User: How can a nanobody grip a surface where greasy side chains sit among charged ones, so that covering the first risks stripping water from the second? The target is a GGDEF domain-containing protein from Agrobacterium vitis.

Target: MPMPLIDAVKLSVAMSWLLGSFVATFTGVFVAREIRSLAIAKAKYEHLRRIDGLSGLLNRRAFSEALDQTDGNASLAIAELDWFKSINDAYGHSAGDFVIRAVADILCHFANDPHVTARLGGEEFGLIIQGDTIQQRFERIDMIRRSISDLRLHFDGRLISTSISIGVAEISPERRPEVVYAAADRALYRAKANGRNCIVHEMTHGPQPLKQSIQAVS

Starting nanobody: DVQLVESGGGLVQPGGSLRLSCAASGRTFSNYAMGWFRQAPGKAREFVVAIYGDGAKVDAVSLEGRFTISRDNAKNTVYLQINSLRPEDTAVYYCASPKDPGGFLLGPPPAYDYWGQGTLVTVSS

Predicted starting complex, target first:
């Protein structure tokens, strides 16, 4: 069927619009998929920047940010596994990794949101315990310590025990985060110097688990 | 939706035995850690025992080996065998699992962990 010139022009214009619409739609879908893929990759990268790969806890960077954003009614705890090098030397690094993972599990289950838990490096952990009274926060942290010292780990046919030493300081609006951190770190040093497997508060001058001294009954 | 449902609690006499079950749904749990916790009236929740994806286990020295964890991956179920029951074992027992795969790795705290509703164990004296 021969087409009049005007009908051929109309068909050509219509086909151009259809092609243009297809190209725009395809380009739009393609761009949307690439933006989504980049957003997913960005979210994953931001997550990995904040998480310690072995423990699954926050890393040191994320912990420092959380501490900077905490303005009061909270305690900072800095903790260190006791004799961790000896565990690695006696049972191998895979056993040491298991100890870190098991301790991280305890921290997560006892100090979950709104509390903050992190692995600061090697055998060192950080906690921010929010709310309650100072004494209640201290008792929660001491419960975590006691739970870790009570662990019996069955790894590769072997039994492994561990313990943790903890220094605690109070967060308040009047104190800079670095001052609170230094105070917790000094308390941790005292806990280690006093025989390990104990918790020391910045305001306490000796290694005395608060719960045991309060509950001096059998 | 991931769900953990404990069962098998009840009233038992001292010295008896009880087996608790934790039925997991919403994902395959074979590569995830599974743990048992308990909370006695007026006390904080405490760790009892865990099993990890590679078969490693953790229990508590103070529980004197009376609590044994096992898993049946075909049934997606974890068990807690409690022997030589004592009145101080009276508590609500909870099953828990982390959000992240790979055994011991956990995500940020607690919006990402799964817990069951608990099952009550009462040991009469």
């Amino acid at each position: 069927m021969p087409m009049p010139l005007i009908d051929a022009v109309k068909l050509s214009v219509a086909m151009s619009w259809l092609l243009g619409s297809f190209v725009a739609t395809f380009t739009g879908v393609f761009v949307a998929r690439e933006i989504r893929s980049l957003a997913i990759a960005k979210a994953k990268y931001e997550h990995l920047r904040r998480i310690d790969g072995l423990s699954g806890l926050l890393n040191r960077r994320a912990f420092s940010e959380a501490l900077d954003q905490t303005d009061g009614n909270a305690s900072l705890a800095i903790a260190e596994l006791d004799w961790f090098k000896s565990i690695n030397d006696a049972y191998g690094h895979s056993a040491g990794d298991f100890v870190i993972r098991a301790v991280a599990d305890i921290l997560c289950h006892f100090a979950n949101d709104p509390h903050v838990t992190a692995r600061l490096g090697g055998e060192e952990f950080g906690l921010i315990i929010q709310g309650d009274t100072i004494q209640q926060r201290f008792e929660r942290i001491d419960m975590i310590r006691r739970s870790i010292s009570d662990l019996r780990l069955h790894f590769d046919g072997r039994l492994i025990s561990t313990s943790i030493s903890i220094g605690v300081a109070e967060i308040s609006p009047e104190r800079r985060p670095e001052v609170v951190y230094a105070a917790a770190d000094r308390a941790l040093y005292r806990a280690k110097a006093n025989g390990r497997n104990c918790i020391v508060h910045e305001m306490t001058h000796g290694p005395q688990p608060l719960k045991q001294s309060i509950q001096a009954v059998s | 939706d991931v769900q953990l449902v404990e069962s098998g609690g009840g009233l038992v006499q001292p010295g008896g035995s009880l087996r608790l079950s934790c039925a997991a749904s919403g994902r395959t749990f074979s590569n995830y850690a599974m743990g048992w916790f308990r909370q006695a009236p007026g006390k904080a929740r405490e760790f009892v025992v865990a099993i990890y994806g590679d078969g490693a286990k953790v229990d508590a020295v103070s529980l004197e080996g009376r609590f044994t964890i096992s898993r049946d991956n075909a049934k997606n179920t974890v068990y807690l065998q409690i022997n030589s029951l004592r009145p101080e074992d009276t508590a609500v027992y909870y099953c828990a699992s982390p959000k992240d795969p790979g055994g011991f790795l956990l995500g940020p705290p607690p919006a990402y962990d799964y817990w069951g509703q608990g099952t009550l164990v009462t040991v009469s004296s």

Expert: It needs both nonpolar packing and polar partners. Initially, the binder's CDR2 pairs with a target strand at R152 and H154 and covers F98 on a nearby target helix, while CDR3 meets target R101, D105 and N112. Numbering is sequential along each chain, not by an antibody scheme. All structures here, and all gains or losses in binding, are computed rather than measured.

User: What does the first trial, V58F/L106Q, do?

Expert: Binder V58 in CDR2 nestles against target F98, L151 and L153, and L106 in CDR3 leans on target D105. The pair scores far below the parent, the best design so far. No reliable pose emerges. Phenylalanine may crowd the nonpolar patch, but either edit could be responsible.

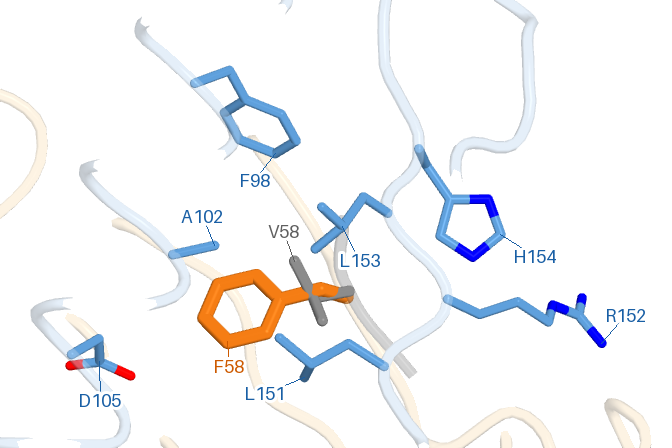
V58F is shown with the old side chain gray, the new one orange and target residues, including F98, L151 and L153, blue. These views use one predicted model apiece and draw its polar contacts as dashes; the text follows the consensus of the predictions, so the two can differ.

User: What about P108F?

Expert: This CDR3 proline has no consistent target partner in the starting design. The variant ranks far worse, and its placement is uncertain. Contacts don't explain the drop, though proline restricts the backbone and may help shape the loop.

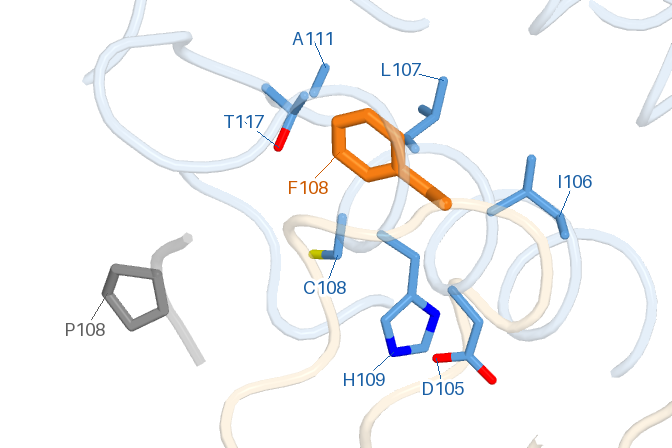
P108F is overlaid on the parent's pose near target D105, I106 and H109.

User: And P109I, next door?

Expert: Binder P109 rests against target N112. With isoleucine, predicted affinity is much lower. The model cannot settle on a complex, so I can only suggest that a branched side chain fails to replace the ring's hold on the backbone.

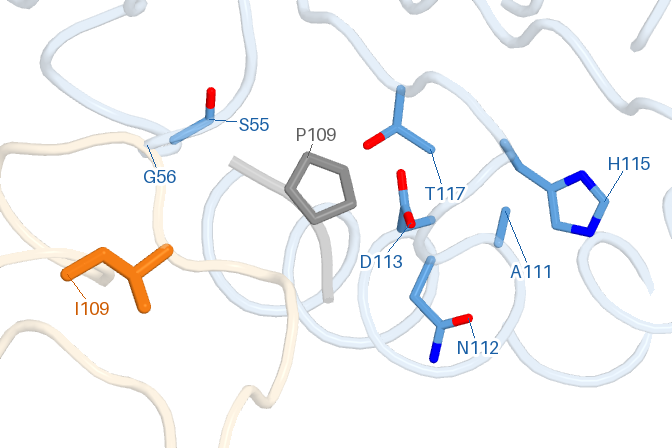
P109I is overlaid on the parent's pose near target A111, N112 and D113.

User: How does L106S fare?

Expert: Binder L106, which lies against target D105, now changes alone. By the model, the design is far less likely to bind, and it has no dependable pose. Serine and the earlier glutamine are both polar, so leucine's nonpolar bulk may matter even beside an acid.

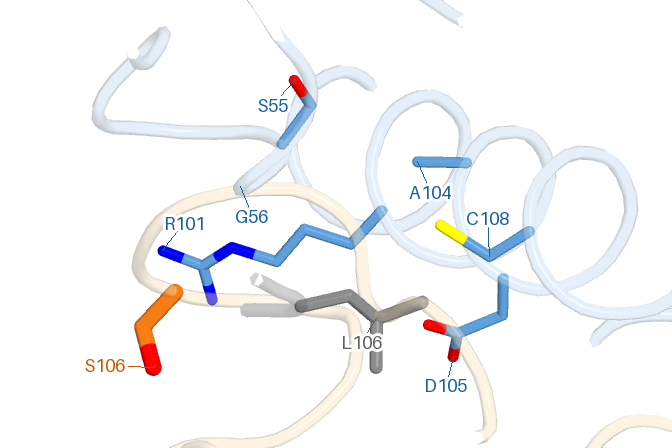
L106S is overlaid on the parent's pose near target R101, D105 and C108.

User: What happens with V58Q/P108N?

Expert: Binder V58 contacts target F98, L151 and L153, while binder P108 lacks a regular partner. This combination scores far below the parent, with no trustworthy contacts to inspect. Burying an amide among nonpolar groups could be costly, as could loosening CDR3, and the trial cannot separate the two.

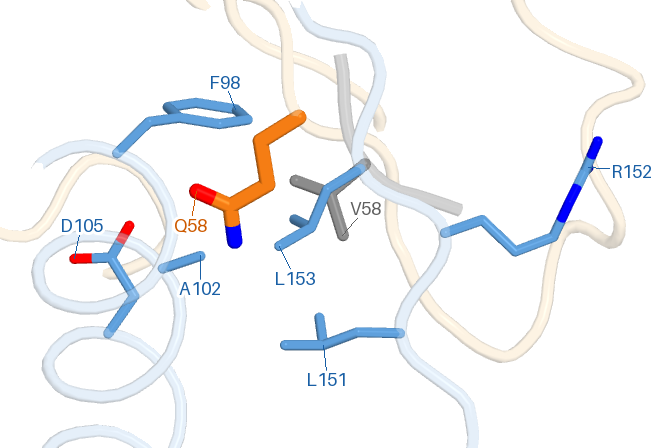
V58Q is shown with target F98, L151 and L153.

User: What does Y52N do?

Expert: Y52 in CDR2 packs against target F98 and hydrogen-bonds to target D105. Asparagine ranks worse and leaves the binding geometry unresolved. It is probably too short to do both of tyrosine's jobs.

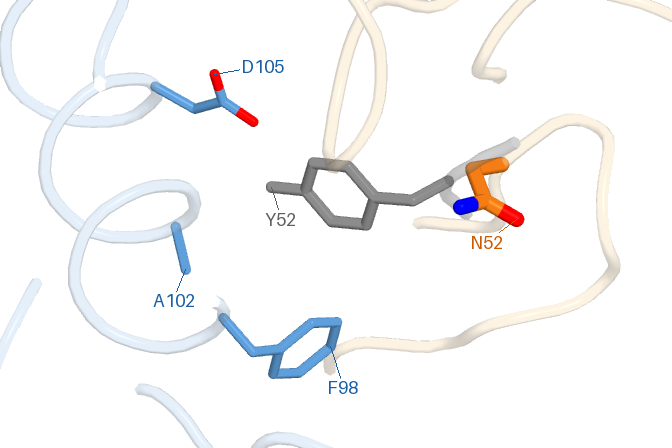
Y52N is shown with target F98, A102 and D105.

User: And P110E?

Expert: P110 in CDR3 touches target N112. Predicted affinity is lower with glutamate, and the binder cannot be placed with confidence. Either the lost rigidity or the added negative charge could contribute.

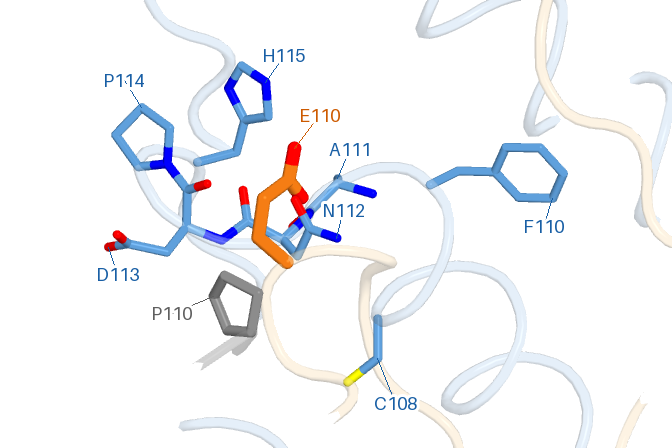
P110E is overlaid on the parent's pose near target N112, D113 and H115.

User: How about Y52V/G107I?

Expert: Binder Y52 bridges target F98 and D105, and G107 in CDR3 just grazes target C108. Together the edits score below the parent, without a clear pose. Valine, like asparagine, lacks tyrosine's ring and reach, while isoleucine may hinder a turn that glycine allows. Their separate effects are unknown, and the starting design is still the parent.

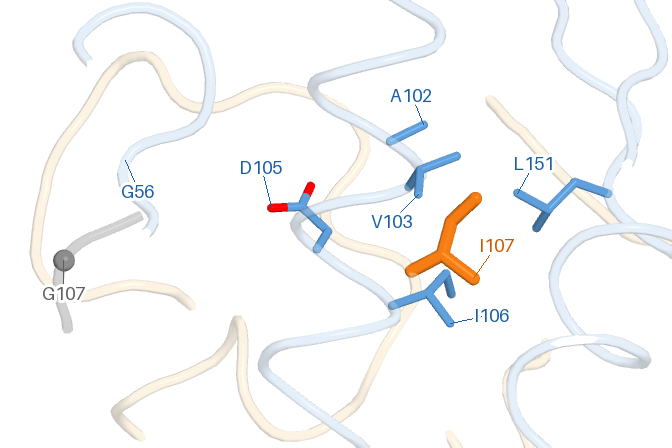
G107I is overlaid on the parent's pose near target A102, D105 and I106.

User: What happens with A56N?

Expert: A56 in CDR2 sets its methyl group against target F98. The variant ranks better and becomes the parent. Binder N56 keeps that contact, reaches target F155 and hydrogen-bonds to the backbone of target D156. The pose shifts, and binder V58 loses its contact with target L153. The amide plausibly adds an anchor just past the end of the target strand, although the shift may contribute too.

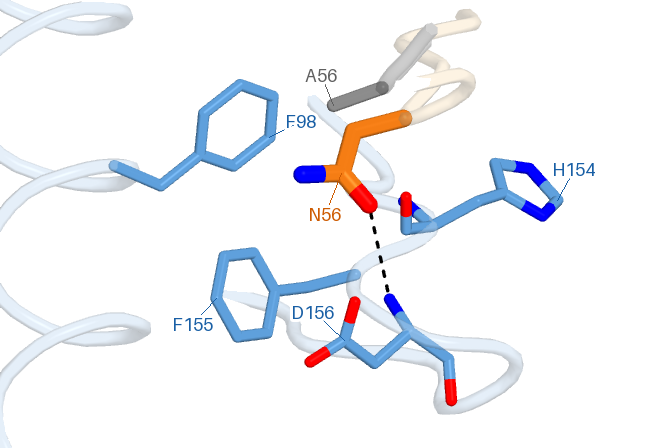
A56N is shown with target F98, H154, F155 and D156.

User: With N56 carried forward, what does L105V/P108F do?

Expert: In this parent, L105 in CDR3 only brushes target D105, and binder P108 now lies against target H109. Predicted affinity is far lower for the pair. Binder V105 makes a backbone hydrogen bond to target D105, and F108 still meets target H109. Elsewhere, binder V61 loses a backbone hydrogen bond to target D150, and binder F104 leaves target A102. The earlier P108F result makes proline loss the likelier cause.

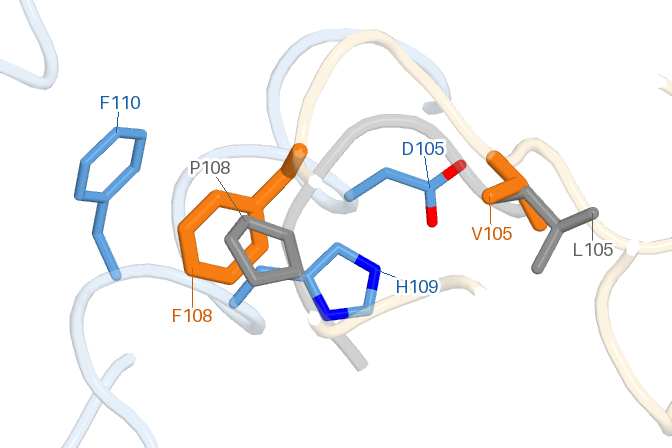
P108F and L105V are shown with target D105, H109 and F110.

User: And K57T/P108F?

Expert: K57 in CDR2 pairs backbone to backbone with target H154 and also packs against it, while binder P108 contacts target H109. The design ranks far worse than the parent. Binder T57 keeps both interactions, and F108 spreads across target I106, H109 and F110. Binder V58 regains target L153, but binder F104 again loses target A102. Every variant replacing binder P108 fares badly, which suggests that extra packing cannot make up for the loop shape proline provides.

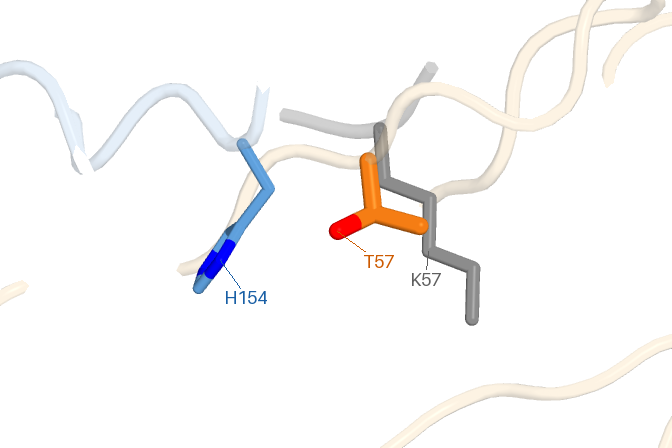
K57T is shown with target H154.

User: What about G103P?

Expert: G103 in CDR3 makes no lasting contact with the target. The proline version is less likely to bind, by the model. It touches target R101 in a shifted pose, and binder Y52 gains a hydrogen bond to target D105, but binder F104 comes away from target A102 and D105. Stiffening this spot may pull the neighbouring phenylalanine out of its seat.

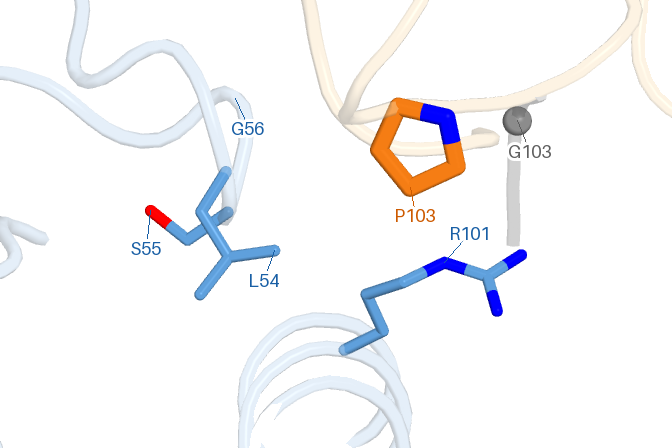
G103P is shown near target L54, S55 and R101, with the parent overlaid on the new pose.

User: How does K57T/L105N fare?

Expert: Binder K57 runs alongside target H154, and binder L105 skims target D105. The result scores below the parent. T57 retains the backbone bond to target H154 but not the packing, and N105 makes only glancing contact with target G53. Binder Y52 gains a hydrogen bond to target D105, and binder V58 reaches target L153. However, binder F104 and L106 both lose target A102, and F104 also loses target D105. Looser CDR3 packing may outweigh the gains, though neither edit is isolated.

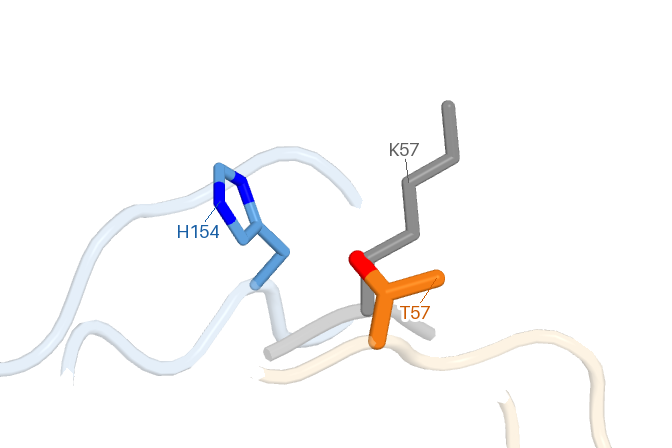
K57T is shown beside target H154.

User: What does D59Q do?

Expert: D59 in CDR2 makes a backbone pairing and a salt bridge with target R152, hydrogen-bonds to target H154, and packs against both. Glutamine leaves predicted affinity far lower, and no convincing pose is found. Being neutral and longer, it cannot form the salt bridge and probably disturbs the hydrogen-bond geometry.

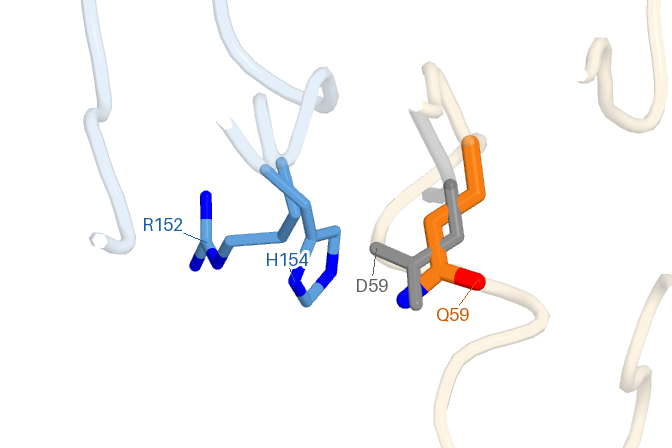
D59Q is shown with target R152 and H154.

User: And L105V/A111R?

Expert: Binder L105 scarcely meets target D105, and binder A111, also in CDR3, has no stable target contact. This design scores above the parent, so both edits are kept. V105 remains marginal at the interface and R111 finds no steady partner, while binder V58 picks up packing against target L151. The edited residues' contacts don't explain the gain. An indirect effect on the loop is possible, but neither edit can take the credit alone.

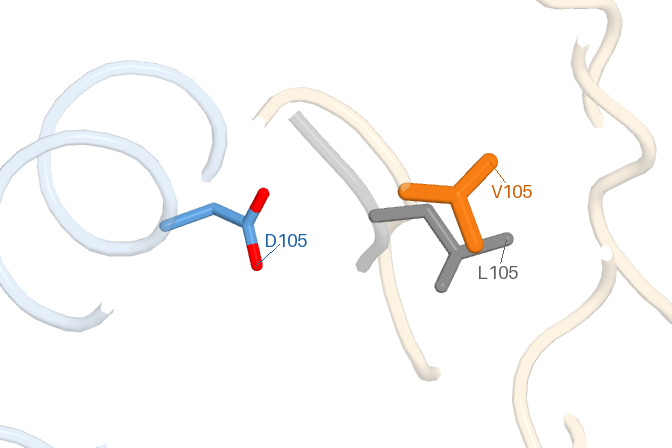
L105V is shown with target D105.

User: Which design is best overall?

Expert: The one carrying A56N/L105V/A111R ranks far better than the start, with moderate confidence in its predicted interface.

Final nanobody: DVQLVESGGGLVQPGGSLRLSCAASGRTFSNYAMGWFRQAPGKAREFVVAIYGDGNKVDAVSLEGRFTISRDNAKNTVYLQINSLRPEDTAVYYCASPKDPGGFVLGPPPRYDYWGQGTLVTVSS

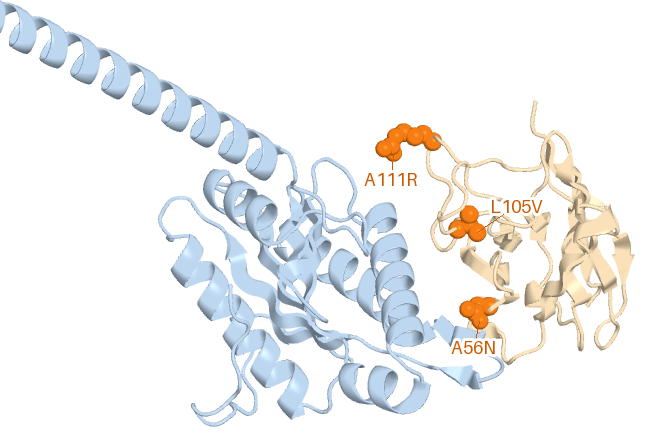
The whole final complex shows the target in pale blue and the binder in pale orange, with the side chains from A56N/L105V/A111R as orange spheres.

User: What does this target want from a binder?

Expert: The predictions favor backbone pairing of binder K57, D59 and V61 with target H154, R152 and D150. Along that stretch, they prefer a short acid at binder position 59, and an asparagine at 56 that can reach the target backbone. Over target F98, they favor the binder's aromatic Y52 and probably a compact nonpolar residue at 58, although that position changes only in paired edits.

On the target helix, the better models keep binder F104 and L106 against target A102 and D105, with glycine at binder position 103 and prolines at 108 through 110. Binder V105 and R111 are supported only as a pair.

The predictions argue against swapping the binder's D59 for glutamine, shrinking its Y52, making its L106 polar, stiffening its G103 or replacing those prolines. They also caution against trusting new contacts that come with a loss of CDR3 packing on the helix.